# Shaping a minibinder against GrpE

A tryptophan sits beside a short loop in our target, GrpE from an unclassified Chloroflexota bacterium, at one end of a largely hydrophobic helical surface bordered by charges. A 77-residue minibinder lays two helices along that surface. Every structure and binding outcome here is computed, and none is measured.

The target, possibly one domain of the protein, reads: MNDEMTTRDDVKNGSDDSSAQTAAEHLRDLQRLAAEFSNYRKRADAEKNDVVRYANADLIRRLLTVLDSFDRALEQMPPELQRFSWVEGIWLVERQLRAILEQEGLVPISAVGRLFDPFEMEAVMYDETSDVPEGTVISEMQKGYKLNDRAIRPALVKLAKAPQAHVKEAKE

The starting binder reads: MEEALKKVEKPGEEFKKLASSFIKKLQKAFEKLKKGGVDPEEAKEALDDIDKFLKKFRKKFEKFLKAIEKFLKEKKQ

Folding the sequences together gives this model.
């Protein structure tokens, strides 16, 4: 009656309790396999989405040097040349590039005038003669950028530093 | 003066043209990544294509900057 032993030898094709127990074992096996396949599929889909996000961010990160190049061209363009159509074409391309990157979630870090934030900035210079509070960003040596609220390149900044307690207003 | 301007104009036009063609390549690359080009090999190919372009871009950009620097020196005399 009870089959703590292998009931498969005792199973007739009409033995309902043994057949139901065997069918229940197969059903549990199928449910386990289905769950395992579902979990595998979820991991594979997550890995695929991560590859796309990583490639997108990596592509954008590589483009930051292009943005830096346009910034240098803006800084160095002589006023005598700014009236020419090819110069206007360069600025148009720069605006188009920024629009494409903004659509992908790229936003410049606004650093000048803020207090230093290590999540978005990297201090590379200090100015001990400044009259602003210590830790204030005086200037930006290189633009930083965020992608979807994450810094993908910190802003490189110059900070005010007290030359030993010449601080009017510390952060507090 | 006209010849000095042409020495800057040509590198500037070449840089502009390269950068303009890059915009179209970028739009295609981002669309490919979004459209479910989730194949890692396709993503790698897109990044490699951009890297090849960036080498050309760097060369044209430096040529353009040097032309600007030379123009500024010649402007002083």
């Amino acid at each position: 009656m009870n089959d703590e032993m292998t009931t498969r030898d005792d199973v007739k094709n009409g033995s309902d309790d043994s057949s139901a127990q065997t069918a229940a074992e197969h059903l549990r096996d199928l449910q386990r396999l289905a769950a395992e396949f579902s979990n595998y599929r979820k991991r594979a889909d997550a890995e695929k989405n991560d590859v796309v996000r990583y490639a997108n961010a990596d592509l954008i990160r590589r483009l930051l040097t292009v943005l830096d190049s346009f910034d240098r061209a803006l800084e160095q363009m002589p006023p005598e040349l700014q009236r020419f159509s090819w110069v206007e074409g360069i600025w148009l391309v720069e605006r188009q590039l920024r629009a494409i990157l903004e659509q992908e979630g790229l936003v410049p870090i606004s650093a000048v005038g803020r207090l230093f934030d290590p999540f978005e900035m990297e201090a590379v210079m200090y100015d001990e003669t400044s009259d602003v509070p210590e830790g204030t960003v005086i200037s930006e040596m290189q633009k930083g950028y965020k992608l979807n609220d994450r810094a993908i390149r910190p802003a490189l900044v110059k900070l005010a530093k007290a030359p030993q307690a010449h601080v009017k207003e510390a952060k507090e | 003066m006209e010849e000095a301007l042409k020495k800057v104009e040509k590198p500037g036009e070449e840089f502009k043209k390269l950068a303009s063609s890059f915009i179209k390549k970028l739009q295609k690359a981002f669309e490919k990544l979004k459209k479910g080009g989730v194949d890692p090999e396709e993503a790698k190919e897109a990044l490699d294509d951009i890297d090849k372009f960036l080498k050309k871009f760097r060369k044209k950009f430096e040529k353009f900057l040097k032309a600007i620097e030379k123009f500024l020196k010649e402007k002083k005399q």

Each round mutates the incumbent, the best binder so far, and is judged against it.

## Along the binder's helices

The first round changes Ile23 to Val and Glu62 to Asn. Ile23 nestles among the target's Val93, Gln96, Leu97 and Ile100, while Glu62 grazes its Arg72. Is this an upgrade or a downgrade? Neither; the prediction is a sideways move. Val23 keeps only Leu97 and Asn62 has no lasting partner, so the lost contacts seem dispensable here.

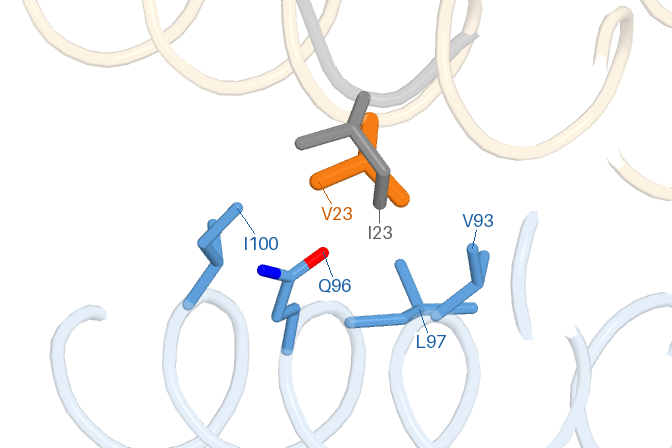
Ile23 to Val beside the target's Val93, Gln96, Leu97 and Ile100, with the old side chain gray, the new one orange and target residues blue. Here and below, any dashes link polar atoms that lie close in one sampled model; the text follows the consensus of the predictions, so the two can differ.

Glu9 rests against the target's Trp86, and Leu47 against its Asp58 and Leu59. Does binding get worse or better with Glu9 to Pro and Leu47 to Phe? Much worse, most likely. Pro9 meets the target's Phe84 instead, Phe47 shifts toward Ala55 and Asn56, and the binder's Lys16 loses Trp86. Proline lacks a backbone amide hydrogen and may disturb the first helix, though the phenylalanine could share the blame.

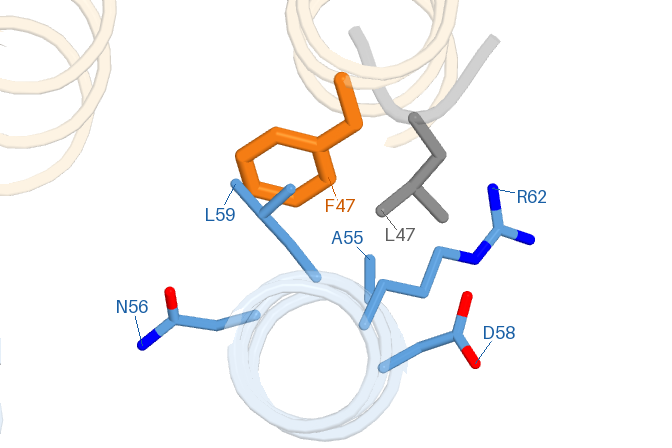
Leu47 to Phe near the target's Ala55, Asn56, Asp58, Leu59 and Arg62.

Glu13 also touches the target's Trp86, and Gln27 its Ile100. If we introduce Glu13 to Phe and Gln27 to Trp, should we expect improvement? No, expect a decline. Phe13 only brushes Trp86, and Trp27 finds no partner beyond Ile100. The binder's Lys16 and Ile23 lose those same target residues, suggesting that the rings displace their neighbors.

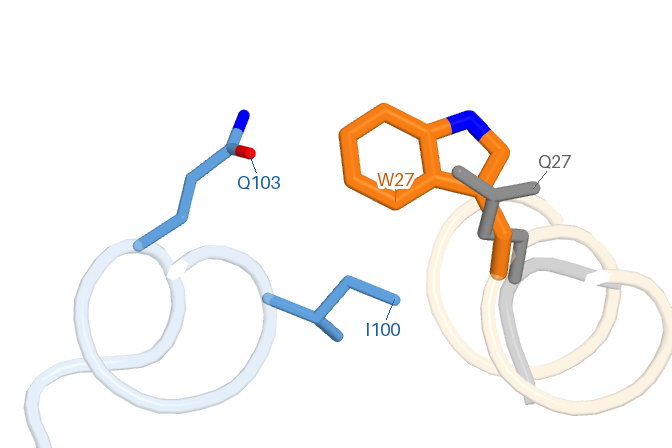
Gln27 to Trp beside the target's Ile100 and Gln103.

Say we engineer Glu9 to Ile, Ala19 to Arg and Phe61 to Glu. Glu9 touches the target's Trp86, Ala19 its Val93, and Phe61 its Ser69, Arg72 and Ala73. Gain, loss or no real change? A large predicted loss. The binder can no longer be placed reliably, so there are no new contacts to read. Putting charges at two nonpolar contact positions is a plausible cause.

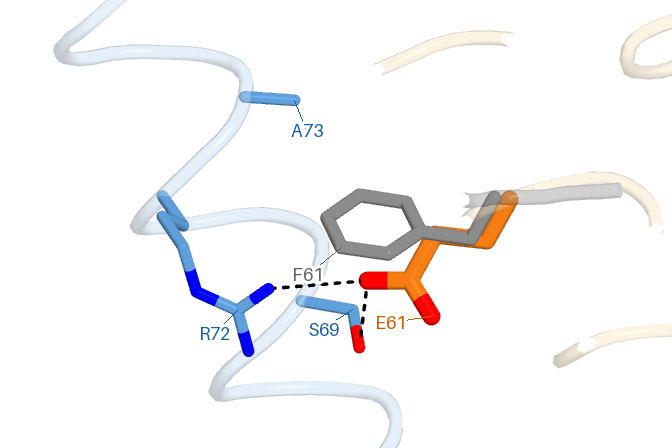
Phe61 to Glu beside the target's Ser69, Arg72 and Ala73.

## Around the target's Trp86 and Ile100

Lys16 lies across the target's Trp86, Gly89 and Ile90, and Phe22 meets its Leu63. Can we order Lys16 to Trp and Phe22 to Leu without worrying about losing binding? Yes, binding is predicted to improve, and this becomes the incumbent.

Trp16 keeps the same partners, while Leu22 only skims the target's Leu63 and Val66. The binder's Val8 and Glu9 leave Trp86, but its Glu2 gains a salt bridge to the target's Arg83, and its Leu5 reaches Glu80 and Arg83. Glycine leaves room for a broad ring, which may suit this patch better than a charged chain, although neither mutation is tested alone.

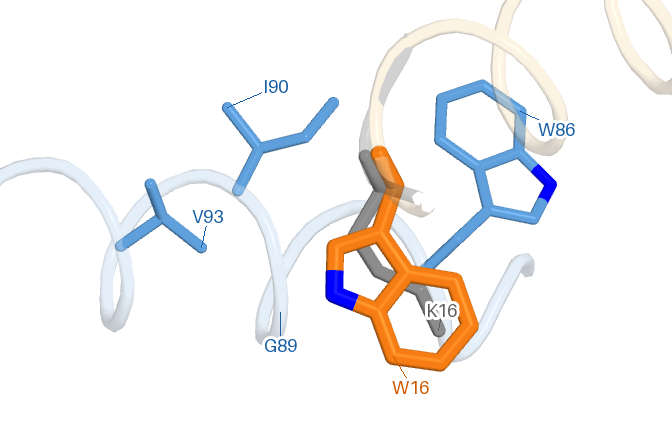
Lys16 to Trp among the target's Trp86, Gly89, Ile90 and Val93.

Now consider Trp16 to Asn, Ile23 to Val and Leu47 to Asn. Trp16 covers the target's Trp86, Gly89 and Ile90, Ile23 the patch around Leu97, and Leu47 its Asp58, Leu59 and Arg62. Upgrade or downgrade? A steep downgrade, by prediction. Asn16 loses Trp86 but hydrogen-bonds to the backbone of Ile90, Asn47 hydrogen-bonds to Arg62, and Val23 keeps only Gln96. Since Val23 is tolerated earlier, the likelier problem is that these hydrogen bonds cannot replace nonpolar burial.

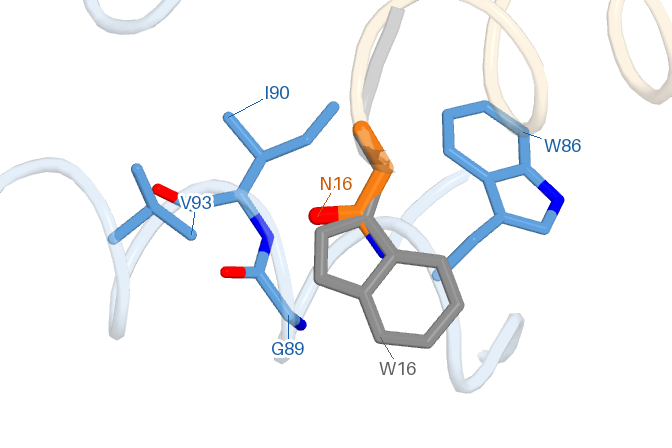
Trp16 to Asn among the target's Trp86, Gly89, Ile90 and Val93.

Leu5 touches the target's Glu80, Arg83 and Phe84, and Ile68 its Pro78 and Leu81. Phe30 spans its Asn56, Leu59, Ile60, Ile100, Leu101 and Glu104. Is binding worse or better with Leu5 to Val, Phe30 to Tyr and Ile68 to Asp? Far worse, most likely. Val5 retains only Phe84, Asp68 only Pro78, and Tyr30 just Leu59, Ile100 and Glu104. A carboxylate facing the target's nonpolar loop looks costly, but all three mutations shed contacts.

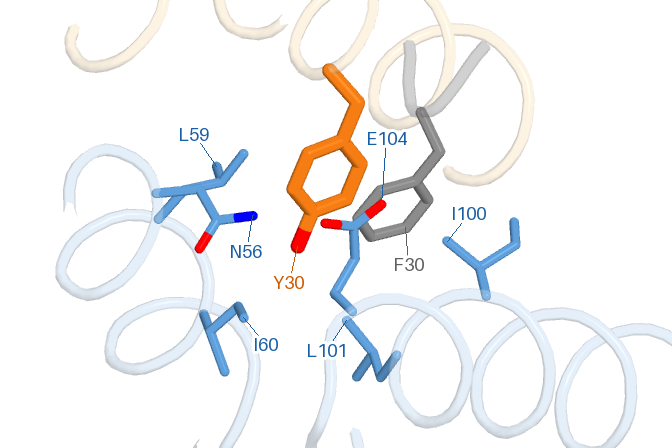
Phe30 to Tyr among the target's Asn56, Leu59, Ile60, Ile100, Leu101 and Glu104.

## Across the middle of the interface

Leu26 meets the target's Leu63, Ile50 meets its Leu59, and Leu65 just reaches its Arg72 and Gln76. With Leu26 to Ile, Ile50 to Val and Leu65 to Met, should the binder improve? Yes, improvement is expected, and all three pass into the new incumbent.

Ile26 and Val50 keep their partners. Met65 settles against the target's Arg72, Ala73 and Gln76, and the binder's Phe61 picks up Ala73. Methionine's flexible chain may fit well along the carbon stems of arginine and glutamine, though the gain belongs to the trio.

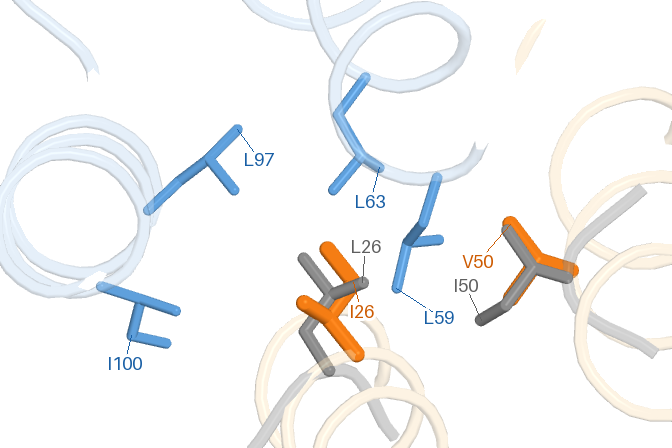
Leu26 to Ile and Ile50 to Val near the target's Leu59, Leu63, Leu97 and Ile100.

Suppose we make Ala29 to Gly and Phe30 to Arg. Ala29 grazes the target's Leu59, while Phe30 fills the hollow between Leu59 and Ile100. Gain, loss or no real change? No real change is predicted. Gly29 still grazes Leu59. Arg30 gives up most of the hollow but lies against Ile100 and forms a salt bridge with the target's Glu104, which may compensate.

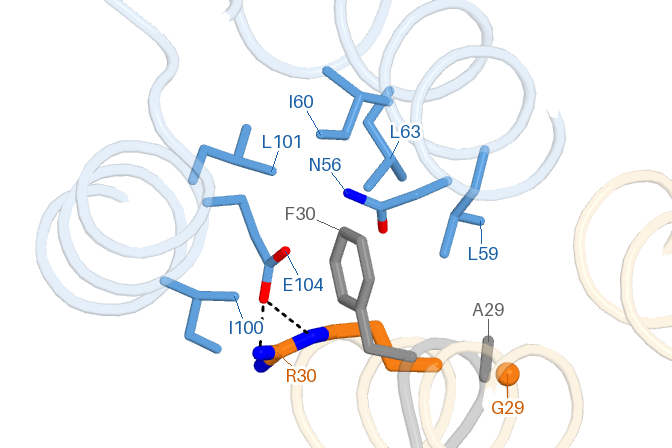
Phe30 to Arg and Ala29 to Gly near the target's Asn56, Leu59, Leu63, Ile100 and Glu104.

Glu13 touches the target's Trp86, and Ala19 lightly meets its Phe70 and Val93. Can we order Glu13 to Met and Ala19 to Phe without losing binding? No, binding likely drops. Met13 keeps Trp86, and Phe19 reaches the target's Val66, Phe70, Val93, Glu94 and Leu97. Yet the binder's Glu2 loses Arg83, and its Leu5 loses Glu80 and Arg83. The ring may wedge the first helix out of position despite its extra contacts.

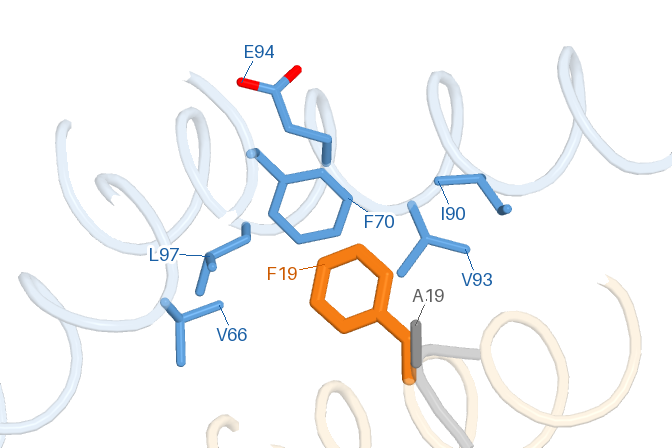
Ala19 to Phe among the target's Val66, Phe70, Ile90, Val93, Glu94 and Leu97.

## Toward either end of the interface

Leu33 rests against the target's Ala55 and Leu59, while Gly37, in the binder's loop, has no regular partner. Are Leu33 to Phe and Gly37 to Pro an upgrade or a downgrade? Neither; predicted binding stays about level. Phe33 adds the target's Asn56 and Pro37 meets its Lys48, while the binder's Phe61 loses Ala73. Extra contact at this edge seems to earn little.

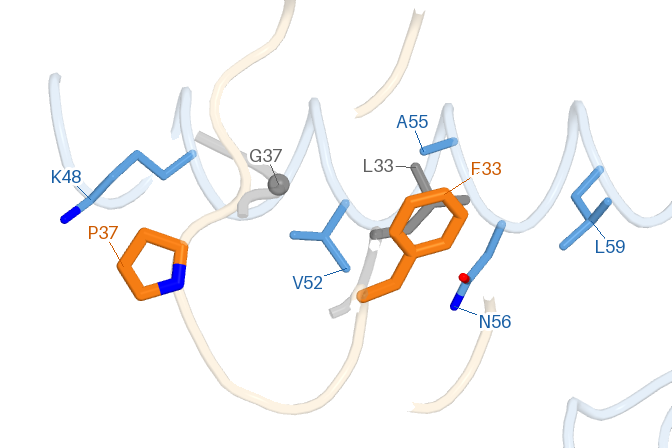
Leu33 to Phe and Gly37 to Pro near the target's Lys48, Val52, Ala55, Asn56 and Leu59.

Glu2 forms a salt bridge with the target's Arg83, and Gly12 brushes its Trp86. Do Glu2 to Asp and Gly12 to Phe make binding worse or better? Considerably worse, most likely. Phe12 presses against the target's Trp86 and Ile90, but Asp2 loses the bridge, and the binder's Leu5 slips off Glu80 and Arg83. Aspartate may be too short, the ring may crowd the helix, or both.

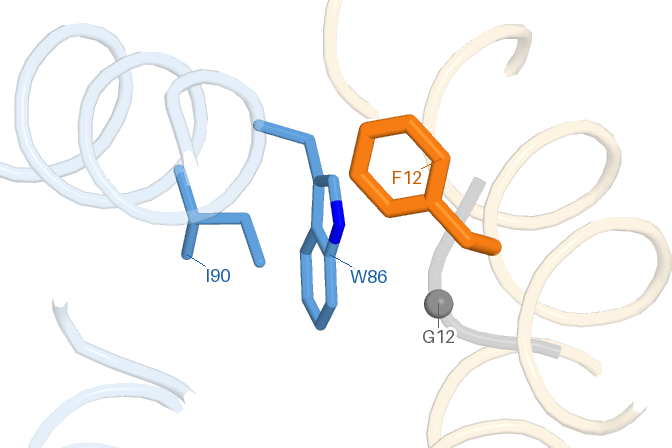
Gly12 to Phe beside the target's Trp86 and Ile90.

Phe30 occupies the target's hollow between Leu59 and Ile100, with Leu33 nearby against Ala55 and Leu59. Should we expect improvement from Phe30 to Leu and Leu33 to Met? No, expect no meaningful change. Met33 keeps both partners, while Leu30 retains only Leu59 and Glu104. With no salt bridge to compensate this time, the ring's many contacts appear to matter less than they suggest.

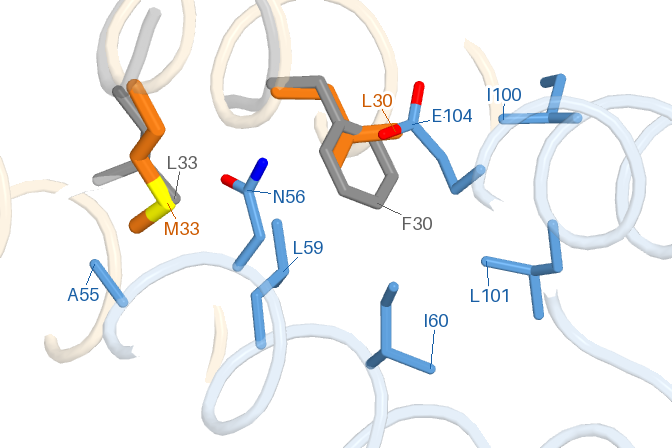
Phe30 to Leu and Leu33 to Met near the target's Ala55, Leu59, Ile100 and Glu104.

Say we build in Val38 to Met and Leu72 to Ala. Val38 skims the target's Lys48, and Leu72 touches its Pro78. Gain, loss or no real change? The computation shows no real change. Met38 leans against Lys48, and Ala72 lets go of the target. Either both contacts are minor or their effects cancel.

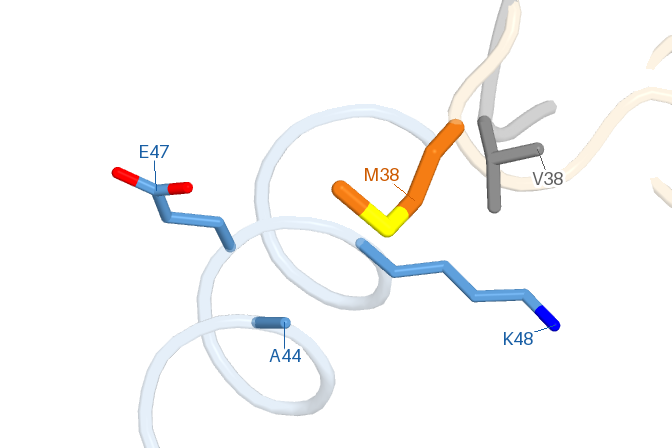
Val38 to Met near the target's Ala44, Glu47 and Lys48.

Can we safely order Phe30 to Arg with Val38 to Glu, replacing the ring between the target's Leu59 and Ile100 and the light touch on its Lys48? Yes, predicted binding holds steady, and the incumbent stays. Arg30 again pairs with the target's Glu104. Glu38 finds no stable partner, so a nearby opposite charge does not guarantee a salt bridge.

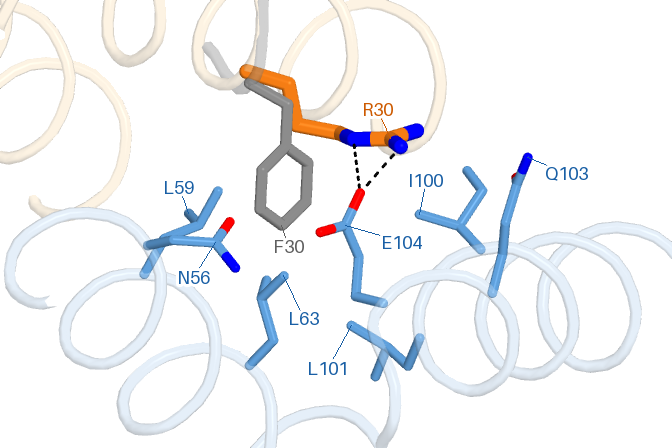
Phe30 to Arg near the target's Asn56, Leu59, Leu63, Ile100 and Glu104.

Glu13 touches the target's Trp86, Phe64 its Met77, Trp86 and Ile90, and Ile68 its Pro78 and Leu81. Are Glu13 to Asp, Phe64 to Gln and Ile68 to Val an upgrade or a downgrade? A large predicted downgrade. Asp13 disengages, Gln64 keeps only Trp86, and Val68 trades Pro78 for Trp86. The binder's Glu2 and Leu5 also lose Arg83. Smaller or more polar side chains probably leave this hydrophobic cluster poorly filled.

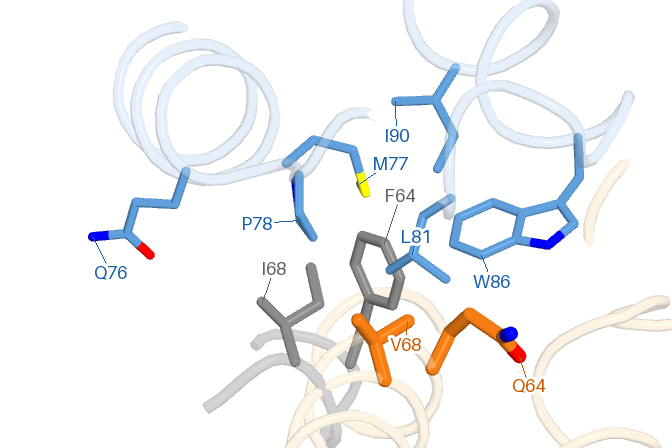
Phe64 to Gln and Ile68 to Val near the target's Met77, Pro78, Leu81, Trp86 and Ile90.

## What this target wants

The best design carries Lys16 to Trp, Phe22 to Leu, Leu26 to Ile, Ile50 to Val and Leu65 to Met. It is predicted to bind far better than the start, with a confidently modelled interface.

Its sequence reads: MEEALKKVEKPGEEFWKLASSLIKKIQKAFEKLKKGGVDPEEAKEALDDVDKFLKKFRKKFEKFMKAIEKFLKEKKQ

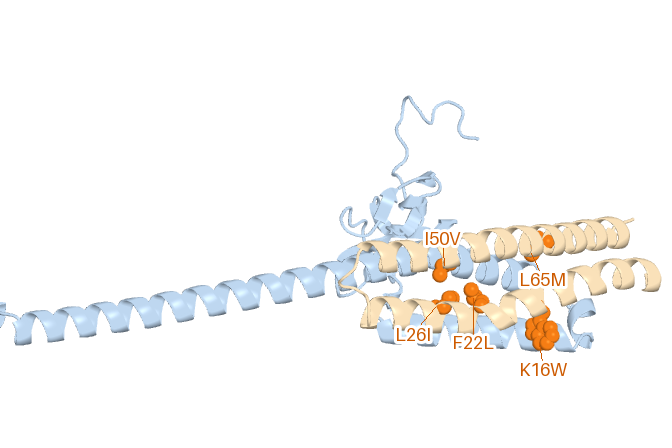
The final complex, with the target pale blue, the binder pale orange and side chains that differ from the start as orange spheres.

The predictions favor nonpolar coverage around the target's Trp86, Ile90 and neighboring loop, supplied by the binder's Trp16, Phe64 and Ile68. They also favor Phe61 and Met65 against the target's Arg72 and Ala73, aliphatic side chains at binder positions 26, 47 and 50 along its Leu59 and Leu63, and Glu2 and Leu5 within reach of its Arg83. Binder positions 30, 33, 37, 38 and 72 appear more forgiving.

Because the mutations come in groups, each warning is provisional. The predictions discourage bulk at binder positions 12 and 19, proline within the first helix, replacing Glu13, and polar side chains at 16, 47, 61, 64 or 68.